User: How can a small helical protein hold on to a surface where aromatic and aliphatic side chains lie among charged ones? The target is the L-amino acid N-acyltransferase YncA from Actinomycetes, and the design is an 81-residue minibinder.

Target: MCGFWSFRPARPEDAEWLVELKEQAMRPDLERLGVWDRERVRQRFFDEFVPANSRVVLLDDSAAGMIAVRPEPDAQWVEHFYLHPWARGRGIGGRVLSSVLELHRDHRPFRLLVVRGSAARRLYERHGFVHEHDEGVDQVLTTVEHRRAAS

Starting binder: MSEELEEKIIKLAKELRKENPKEFEGLNLFSVGQAEWLFDDLQEFKNAYEILKREYEKKPNPKLEELLKLMEEYIKIKEAE

Predicted structure:
């Protein structure tokens, strides 16, 4: 009964419900690490949220999550990948991630931050991400692709 | 001229999704509002084309074939610019 996933563009008016989704997704890991701070988590989301880079994930026409890709000269950053708990464990996370990576693939690697000890790390590793370095409570993961000579 | 082609591509992708609500996962890349991103980056457009082409090869469909032809035309035009 898992429906077919799809996307729509994120809009500025999505910010409040998306930040609540981030809170739900991140709270267990941040509490485990002793650094949970609801107001800081919310403020960072509002500071970083760029609707133009973001997609709302739909499952059977219901908002089930989000994912964003922020392009930079040296890397493409996968950010704000949150799924509602009921949507997890059905394999759509991997399919959404694979599709977004394939859509955005170019000469740059993908990078992301994942909270240390997060269960999400296994999903990213299955999709070619490897640990690059730490950044506070986060780990920077990157894809390791053979660079094509584009220039 | 390319705006007319873009509109045809979007229309056909939406019709194809409506007729095939659970098939061709690549059509999810054309979901509401994605035209802005897809037509603003030729490499992303080409990547979307390749995804749909692979799906066509697994399950041929006349409307998907038409969509792929329009996408090929768009790529040809944009590469010549």
């Amino acid at each position: 009964m898992c429906g077919f996933w799809s996307f729509r563009p994120a809009r500025p008016e999505d910010a409040e419900w998306l930040v609540e989704l981030k809170e739900q997704a991140m709270r267990p890991d941040l509490e485990r690490l002793g650094v949970w701070d609801r107001e800081r988590v919310r403020q960072r989301f509002f500071d970083e949220f760029v609707p133009a880079n973001s997609r709302v994930v739909l499952l059977d026409d219901s908002a089930a999550g989000m994912i964003a890709v922020r392009p930079e000269p040296d890397a493409q950053w996968v950010e704000h990948f949150y799924l509602h708990p009921w949507a997890r464990g059905r394999g759509i996370g991997g399919r959404v991630l694979s599709s977004v990576l394939e859509l955005h693939r170019d000469h740059r690697p993908f990078r992301l931050l994942v909270v240390r000890g997060s269960a999400a790390r296994r999903l990213y590793e299955r999709h070619g991400f490897v640990h690059e370095h730490d950044e506070g409570v986060d780990q920077v993961l990157t894809t390791v692709e053979h660079r094509r000579a584009a220039s | 001229m390319s705006e007319e082609l873009e509109e045809k591509i979007i229309k056909l992708a939406k019709e194809l999704r409506k007729e095939n609500p659970k098939e061709f996962e690549g059509l999810n890349l054309f979901s509401v509002g994605q035209a802005e991103w897809l037509f603003d980056d030729l490499q992303e457009f080409k990547n979307a084309y390749e995804i749909l082409k692979r799906e066509y090869e697994k399950k041929p469909n006349p409307k998907l074939e038409e969509l792929l032809k329009l996408m090929e035309e768009y790529i040809k035009i944009k590469e010549a610019e």

Model: It has to cover nonpolar surface while offering partners to any polar groups it takes away from water. The model cannot place the starting binder on the target reliably. All the structures and binding effects here come from computation, with none measured.

User: Trial 1 puts N47Q in the binder's fourth helix. What happens?

Model: It scores below the starting design, which remains the running best. Glutamine keeps the amide and adds a methylene, but neither version has a dependable pose, so contacts cannot explain the loss.

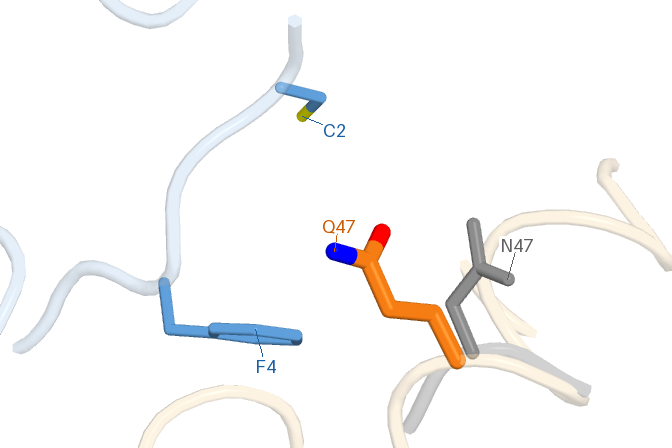
N47Q with the old binder laid onto the new pose, showing the old side chain in gray, the new in orange and target C2 and F4 in blue. Each close-up shows one of several predicted models, with close polar atoms joined by dashes; the text follows the consensus of the predictions, so the two can differ.

User: What about trial 2, E44Q in the same helix?

Model: That is a predicted gain, and it is carried forward. The binder now takes a defined position, with its Q44 against target L103. The substitution removes a charge while keeping nearly the same shape, and a neutral amide is probably easier to bury beside leucine.

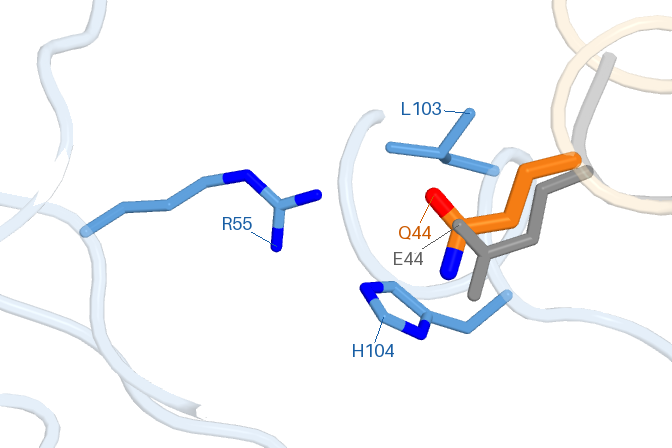
E44Q with target R55, L103 and H104.

User: Trial 3 is R17F, in the first helix. How does it fare?

Model: It scores about level with the running best, so R17 stays. The arginine rests against target F4, while phenylalanine finds no lasting partner. Two aromatic rings need not pair just because they are in the same region.

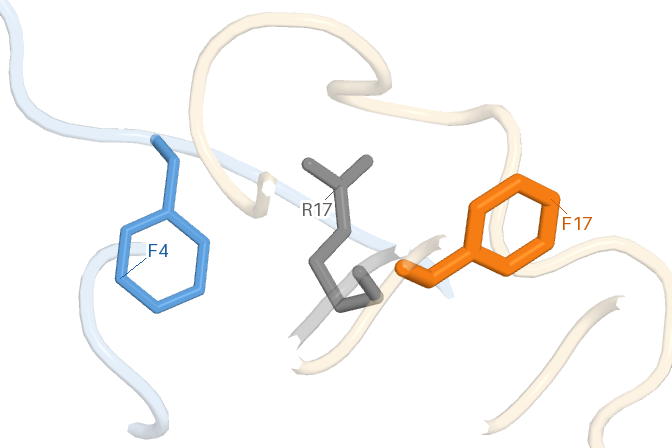
R17F with target F4.

User: And Q34N, in the third helix, for trial 4?

Model: Predicted binding is essentially unchanged, and Q34 is kept. Glutamine lies against target F7 and R55 and hydrogen-bonds to R55. The shorter asparagine only grazes target F7, R8, P9 and R55, which suggests that the hydrogen bond adds little overall.

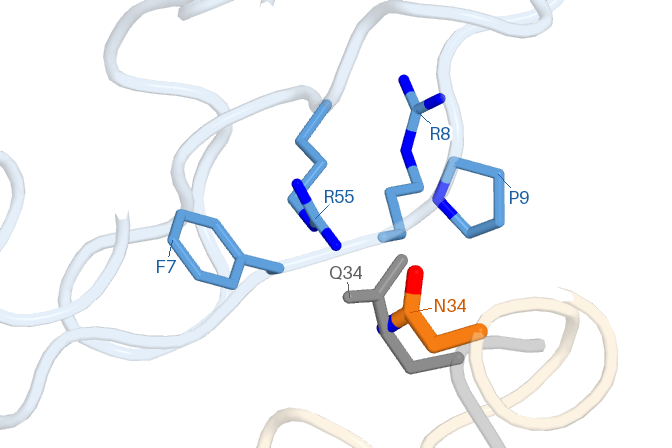
Q34N with target F7, R8, P9 and R55.

User: Trial 5 makes S31W in a binder loop. What follows?

Model: There is no appreciable predicted change, so serine remains. It brushes target S6 and F7, whereas tryptophan settles against target F4 and S6. Elsewhere, binder E25 gains contact with target R95, but binder Q34 loses its hydrogen bond to target R55 and binder W37 leaves target A52. These changes may cancel out.

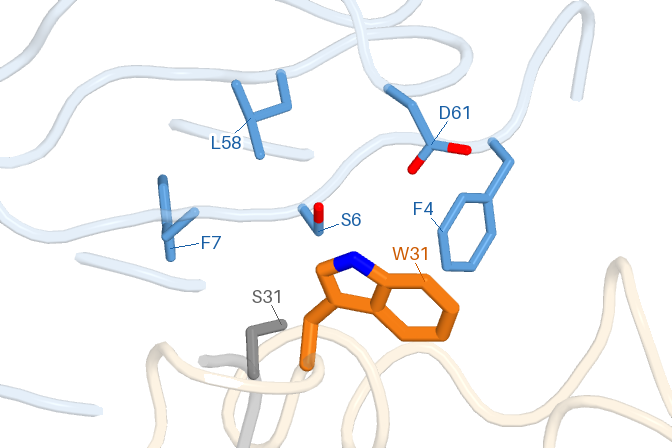
S31W with target F4, S6, F7, L58 and D61.

User: What does N47E, in the fourth helix, do in trial 6?

Model: The design is far less likely to bind, by the model, and the substitution is dropped. In the running best, N47 touches target L103 and hydrogen-bonds to the backbone of target L103 and R105. With glutamate, no reliable pose remains. A carboxylate cannot donate hydrogen bonds as an amide can, and the earlier N47Q loss hints that length matters too.

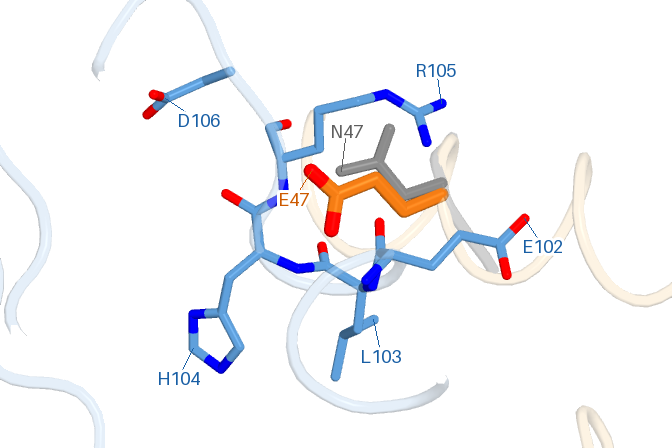
N47E laid onto the earlier design's pose, with target E102, L103, H104, R105 and D106.

User: Trial 7 is L38F, in the third helix. What is the result?

Model: It roughly ties with the running best, which keeps L38. Leucine just reaches target L103, and the larger ring makes no consistent target contact. The binder also loses the Q34 hydrogen bond to target R55 and the W37 contact with target A52, at no evident cost.

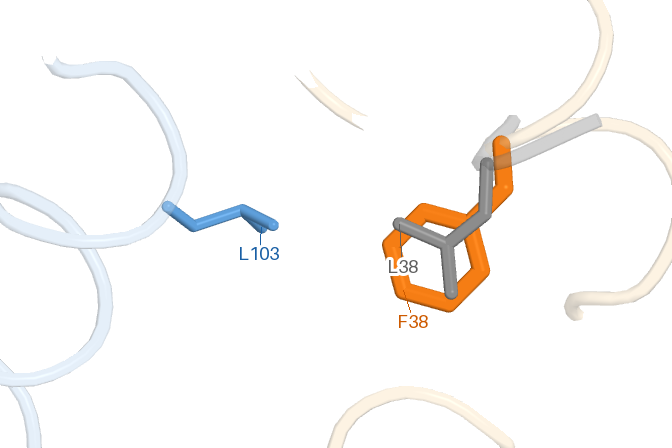
L38F with target L103.

User: How about I51T, in the fourth helix, in trial 8?

Model: It is predicted to improve binding and joins E44Q in the running best. Isoleucine simply leans on target E102, while threonine hydrogen-bonds to it. A hydroxyl plausibly suits that carboxylate better than a hydrocarbon does. Binder E25 also gains contact with target R95, which may contribute.

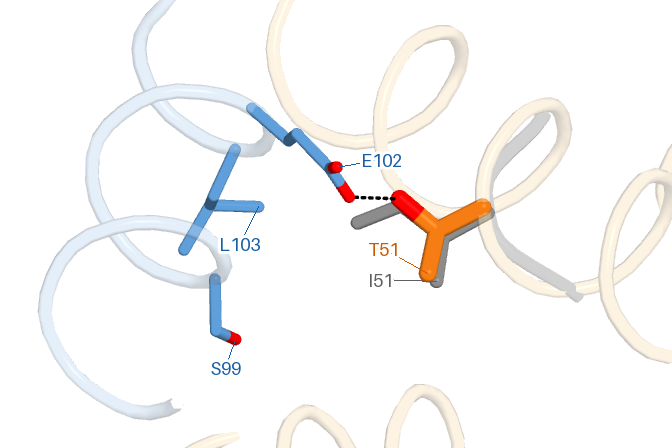
I51T with target S99, E102 and L103.

User: Trial 9 places G33D in the loop before the third helix. What does the model give?

Model: A predicted loss, so glycine stays. G33 lightly touches target P9, but aspartate has no stable partner. Binder K22, Q34 and W37 also lose their packing against target F4, R55 and A52, respectively. The loop may depend on glycine's small size or backbone freedom.

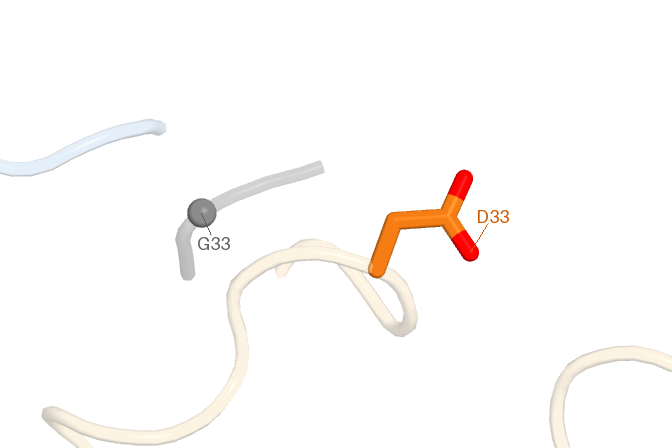
G33D with the old binder laid onto the new pose and no target residue close enough to draw.

User: And trial 10, S31L in that loop?

Model: It scores far below the running best and is set aside. At this stage S31 hydrogen-bonds to the backbone of target F7. Leucine holds no target contact, and binder K22, Q34 and W37 lose the same packing as in trial 9. Neither bulk nor the missing hydroxyl fully explains this, since tryptophan is tolerated here in an earlier design.

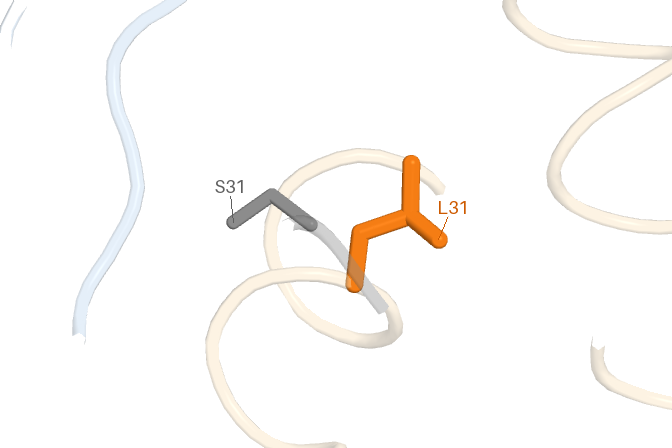
S31L with the old binder laid onto the new pose and no target residue near enough to show.

User: Trial 11 is Q44E, in the fourth helix. How does it compare?

Model: It brings a large predicted loss, and Q44 is retained. Glutamine sits against target L103 and hydrogen-bonds to target H104, while glutamate leaves the binder's placement uncertain. This mirrors trial 2 and supports the inference that negative charge is unwelcome here.

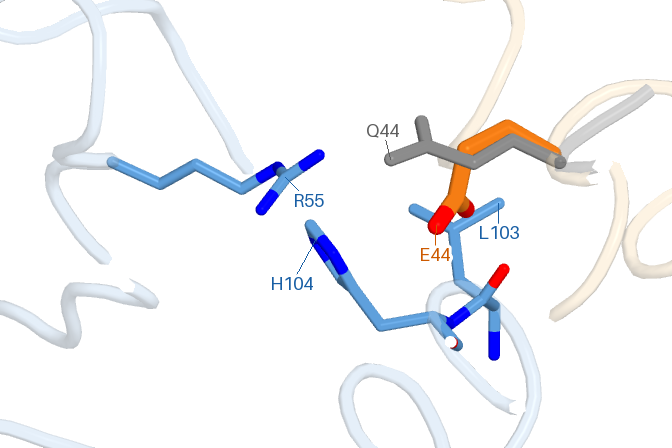
Q44E laid onto the earlier design's pose, with target R55, L103 and H104.

User: What comes of R17I, in the first helix, in trial 12?

Model: It is predicted to impair binding severely, so arginine stays. R17 contacts target F4, and with isoleucine the model finds no dependable pose. That contact alone cannot explain the result, because R17F gives it up without penalty. Isoleucine's branching near the backbone may suit this helix poorly.

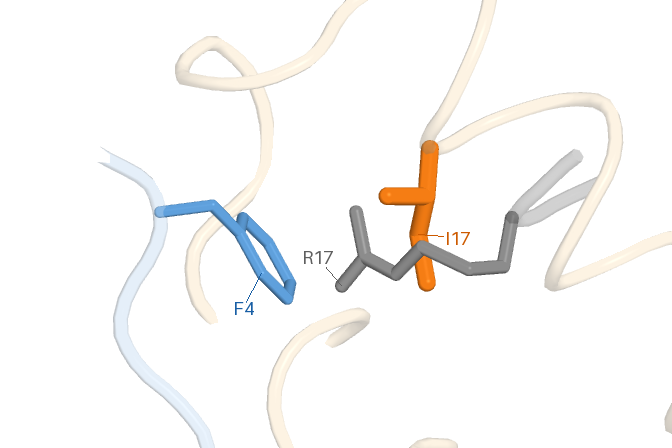
R17I with target F4.

User: Trial 13 makes E25F in the second helix. What happens?

Model: The variant scores far below the running best and is discarded. E25 lies against target F4, W5 and R95, with a hydrogen bond to W5 and a salt bridge to R95. Phenylalanine can form neither bond and meets target S98 and S99 in a shifted pose. Binder R17 and K22 leave target F4, and binder N28 loses its hydrogen bond to the target W5 backbone. The glutamate appears to help position this whole region.

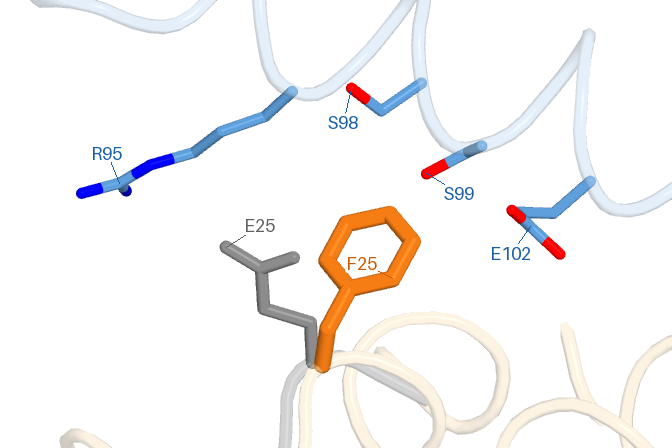
E25F with the old binder laid onto the new pose, showing target R95, S98, S99 and E102.

User: And A48I, in the fourth helix, for trial 14?

Model: By the model, it is much less likely to bind, so A48 remains. Alanine only skims target L103. Isoleucine makes fuller contact there, but binder Q34 loses its packing with target R55 and binder T51 its hydrogen bond to target E102. The added bulk may wedge the surfaces apart.

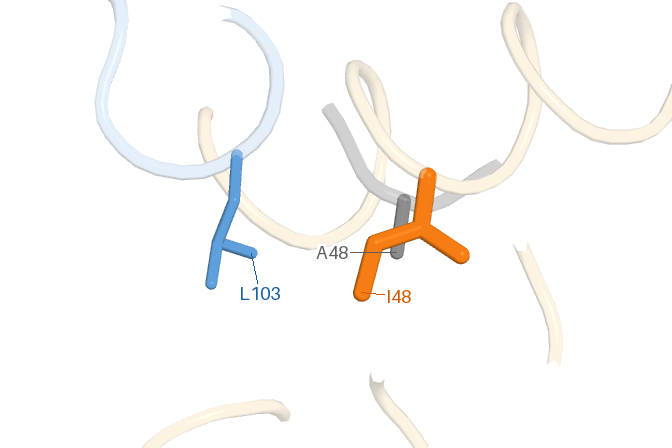
A48I with target L103.

User: Trial 15 is Q34M, in the third helix. How does it fare?

Model: It scores above the running best and is carried forward with E44Q and I51T. Glutamine contacts target F7, P9 and R55, hydrogen-bonding to R55. Methionine gives up that bond, keeps those neighbors and adds target R8. Its flexible, nonpolar chain probably fits the rings and the arginines' hydrocarbon segments, and Q34N likewise suggests the bond is dispensable.

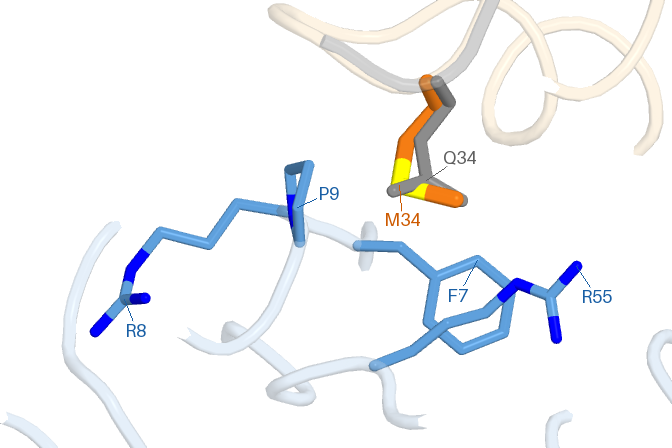
Q34M with target F7, R8, P9 and R55.

User: Trial 16 applies the loop substitution G33D to this design. What is the result?

Model: The predicted loss is large, and glycine is kept. Where G33 grazes target P9, aspartate presses against it and forms a salt bridge with target R11. These contacts look helpful and do not explain the outcome. Aspartate loses with or without them, which is consistent with a loop that needs glycine.

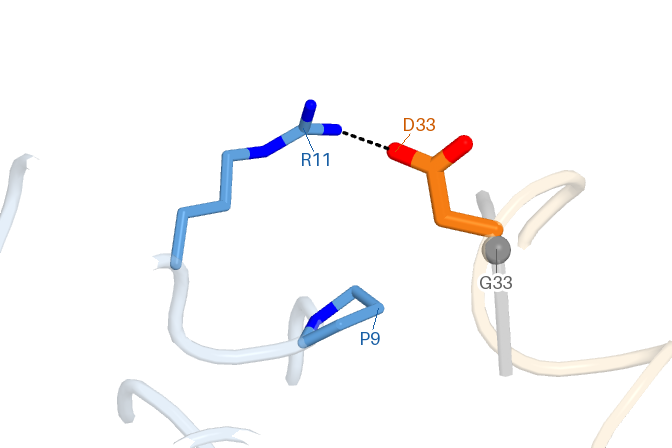
G33D with target P9 and R11.

User: What about trial 17, E25R in the second helix?

Model: It is predicted to impair binding greatly, so E25 stays. Glutamate hydrogen-bonds to target W5 and pairs with target R95. Arginine loses both interactions and brings a positive charge close to R95. Repulsion probably contributes, and together with E25F this points to a need for the carboxylate.

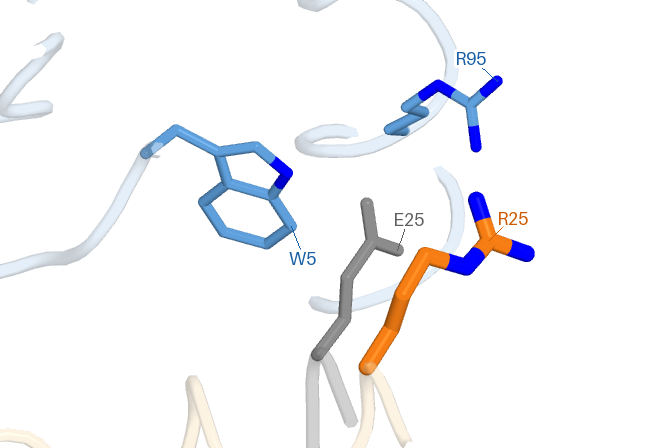
E25R with target W5 and R95.

User: Which design is best overall?

Model: The one carrying Q34M, E44Q and I51T. It scores far above the start, and the model is confident of its interface.

Final binder: MSEELEEKIIKLAKELRKENPKEFEGLNLFSVGMAEWLFDDLQQFKNAYETLKREYEKKPNPKLEELLKLMEEYIKIKEAE

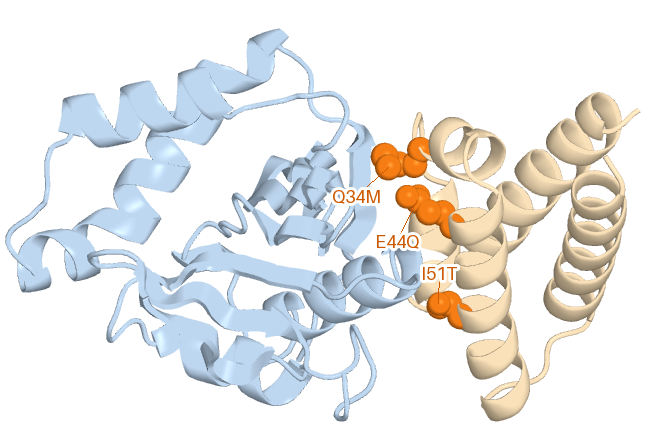
The whole final complex, with the target in pale blue, the binder in pale orange and side chains that differ from the start as orange spheres.

User: So what does this target want from a binder?

Model: Around the end of the target helix bearing E102, L103 and H104, the predictions favor neutral polar side chains. Binder Q44 and N47 cover L103, with Q44 hydrogen-bonding to H104 and N47 to the target backbone, while binder T51 offers a hydroxyl to E102. A small residue is preferred at binder position 48.

Along the target's strands, they favor a flexible nonpolar side chain at binder position 34, with S31 reaching the target F7 backbone and G33 kept in the loop. Binder position 25 is best left as glutamate, linking target W5 and R95.

Other modelled contacts are not probed by substitution. Binder K22 joins R17 at target F4, binder N28 bonds to the target W5 backbone, and binder L29 spans target F7 and L103. Binder W37 covers target P9, A52, N53 and R55, and binder R54 forms a salt bridge with target E102.

On the binder, the predictions argue against acidic residues at 33, 44 and 47, arginine or phenylalanine at 25, isoleucine at 17 or 48, and leucine at 31. They do not reward added packing or a new salt bridge automatically, so each has to be weighed against its effect on the rest of the design.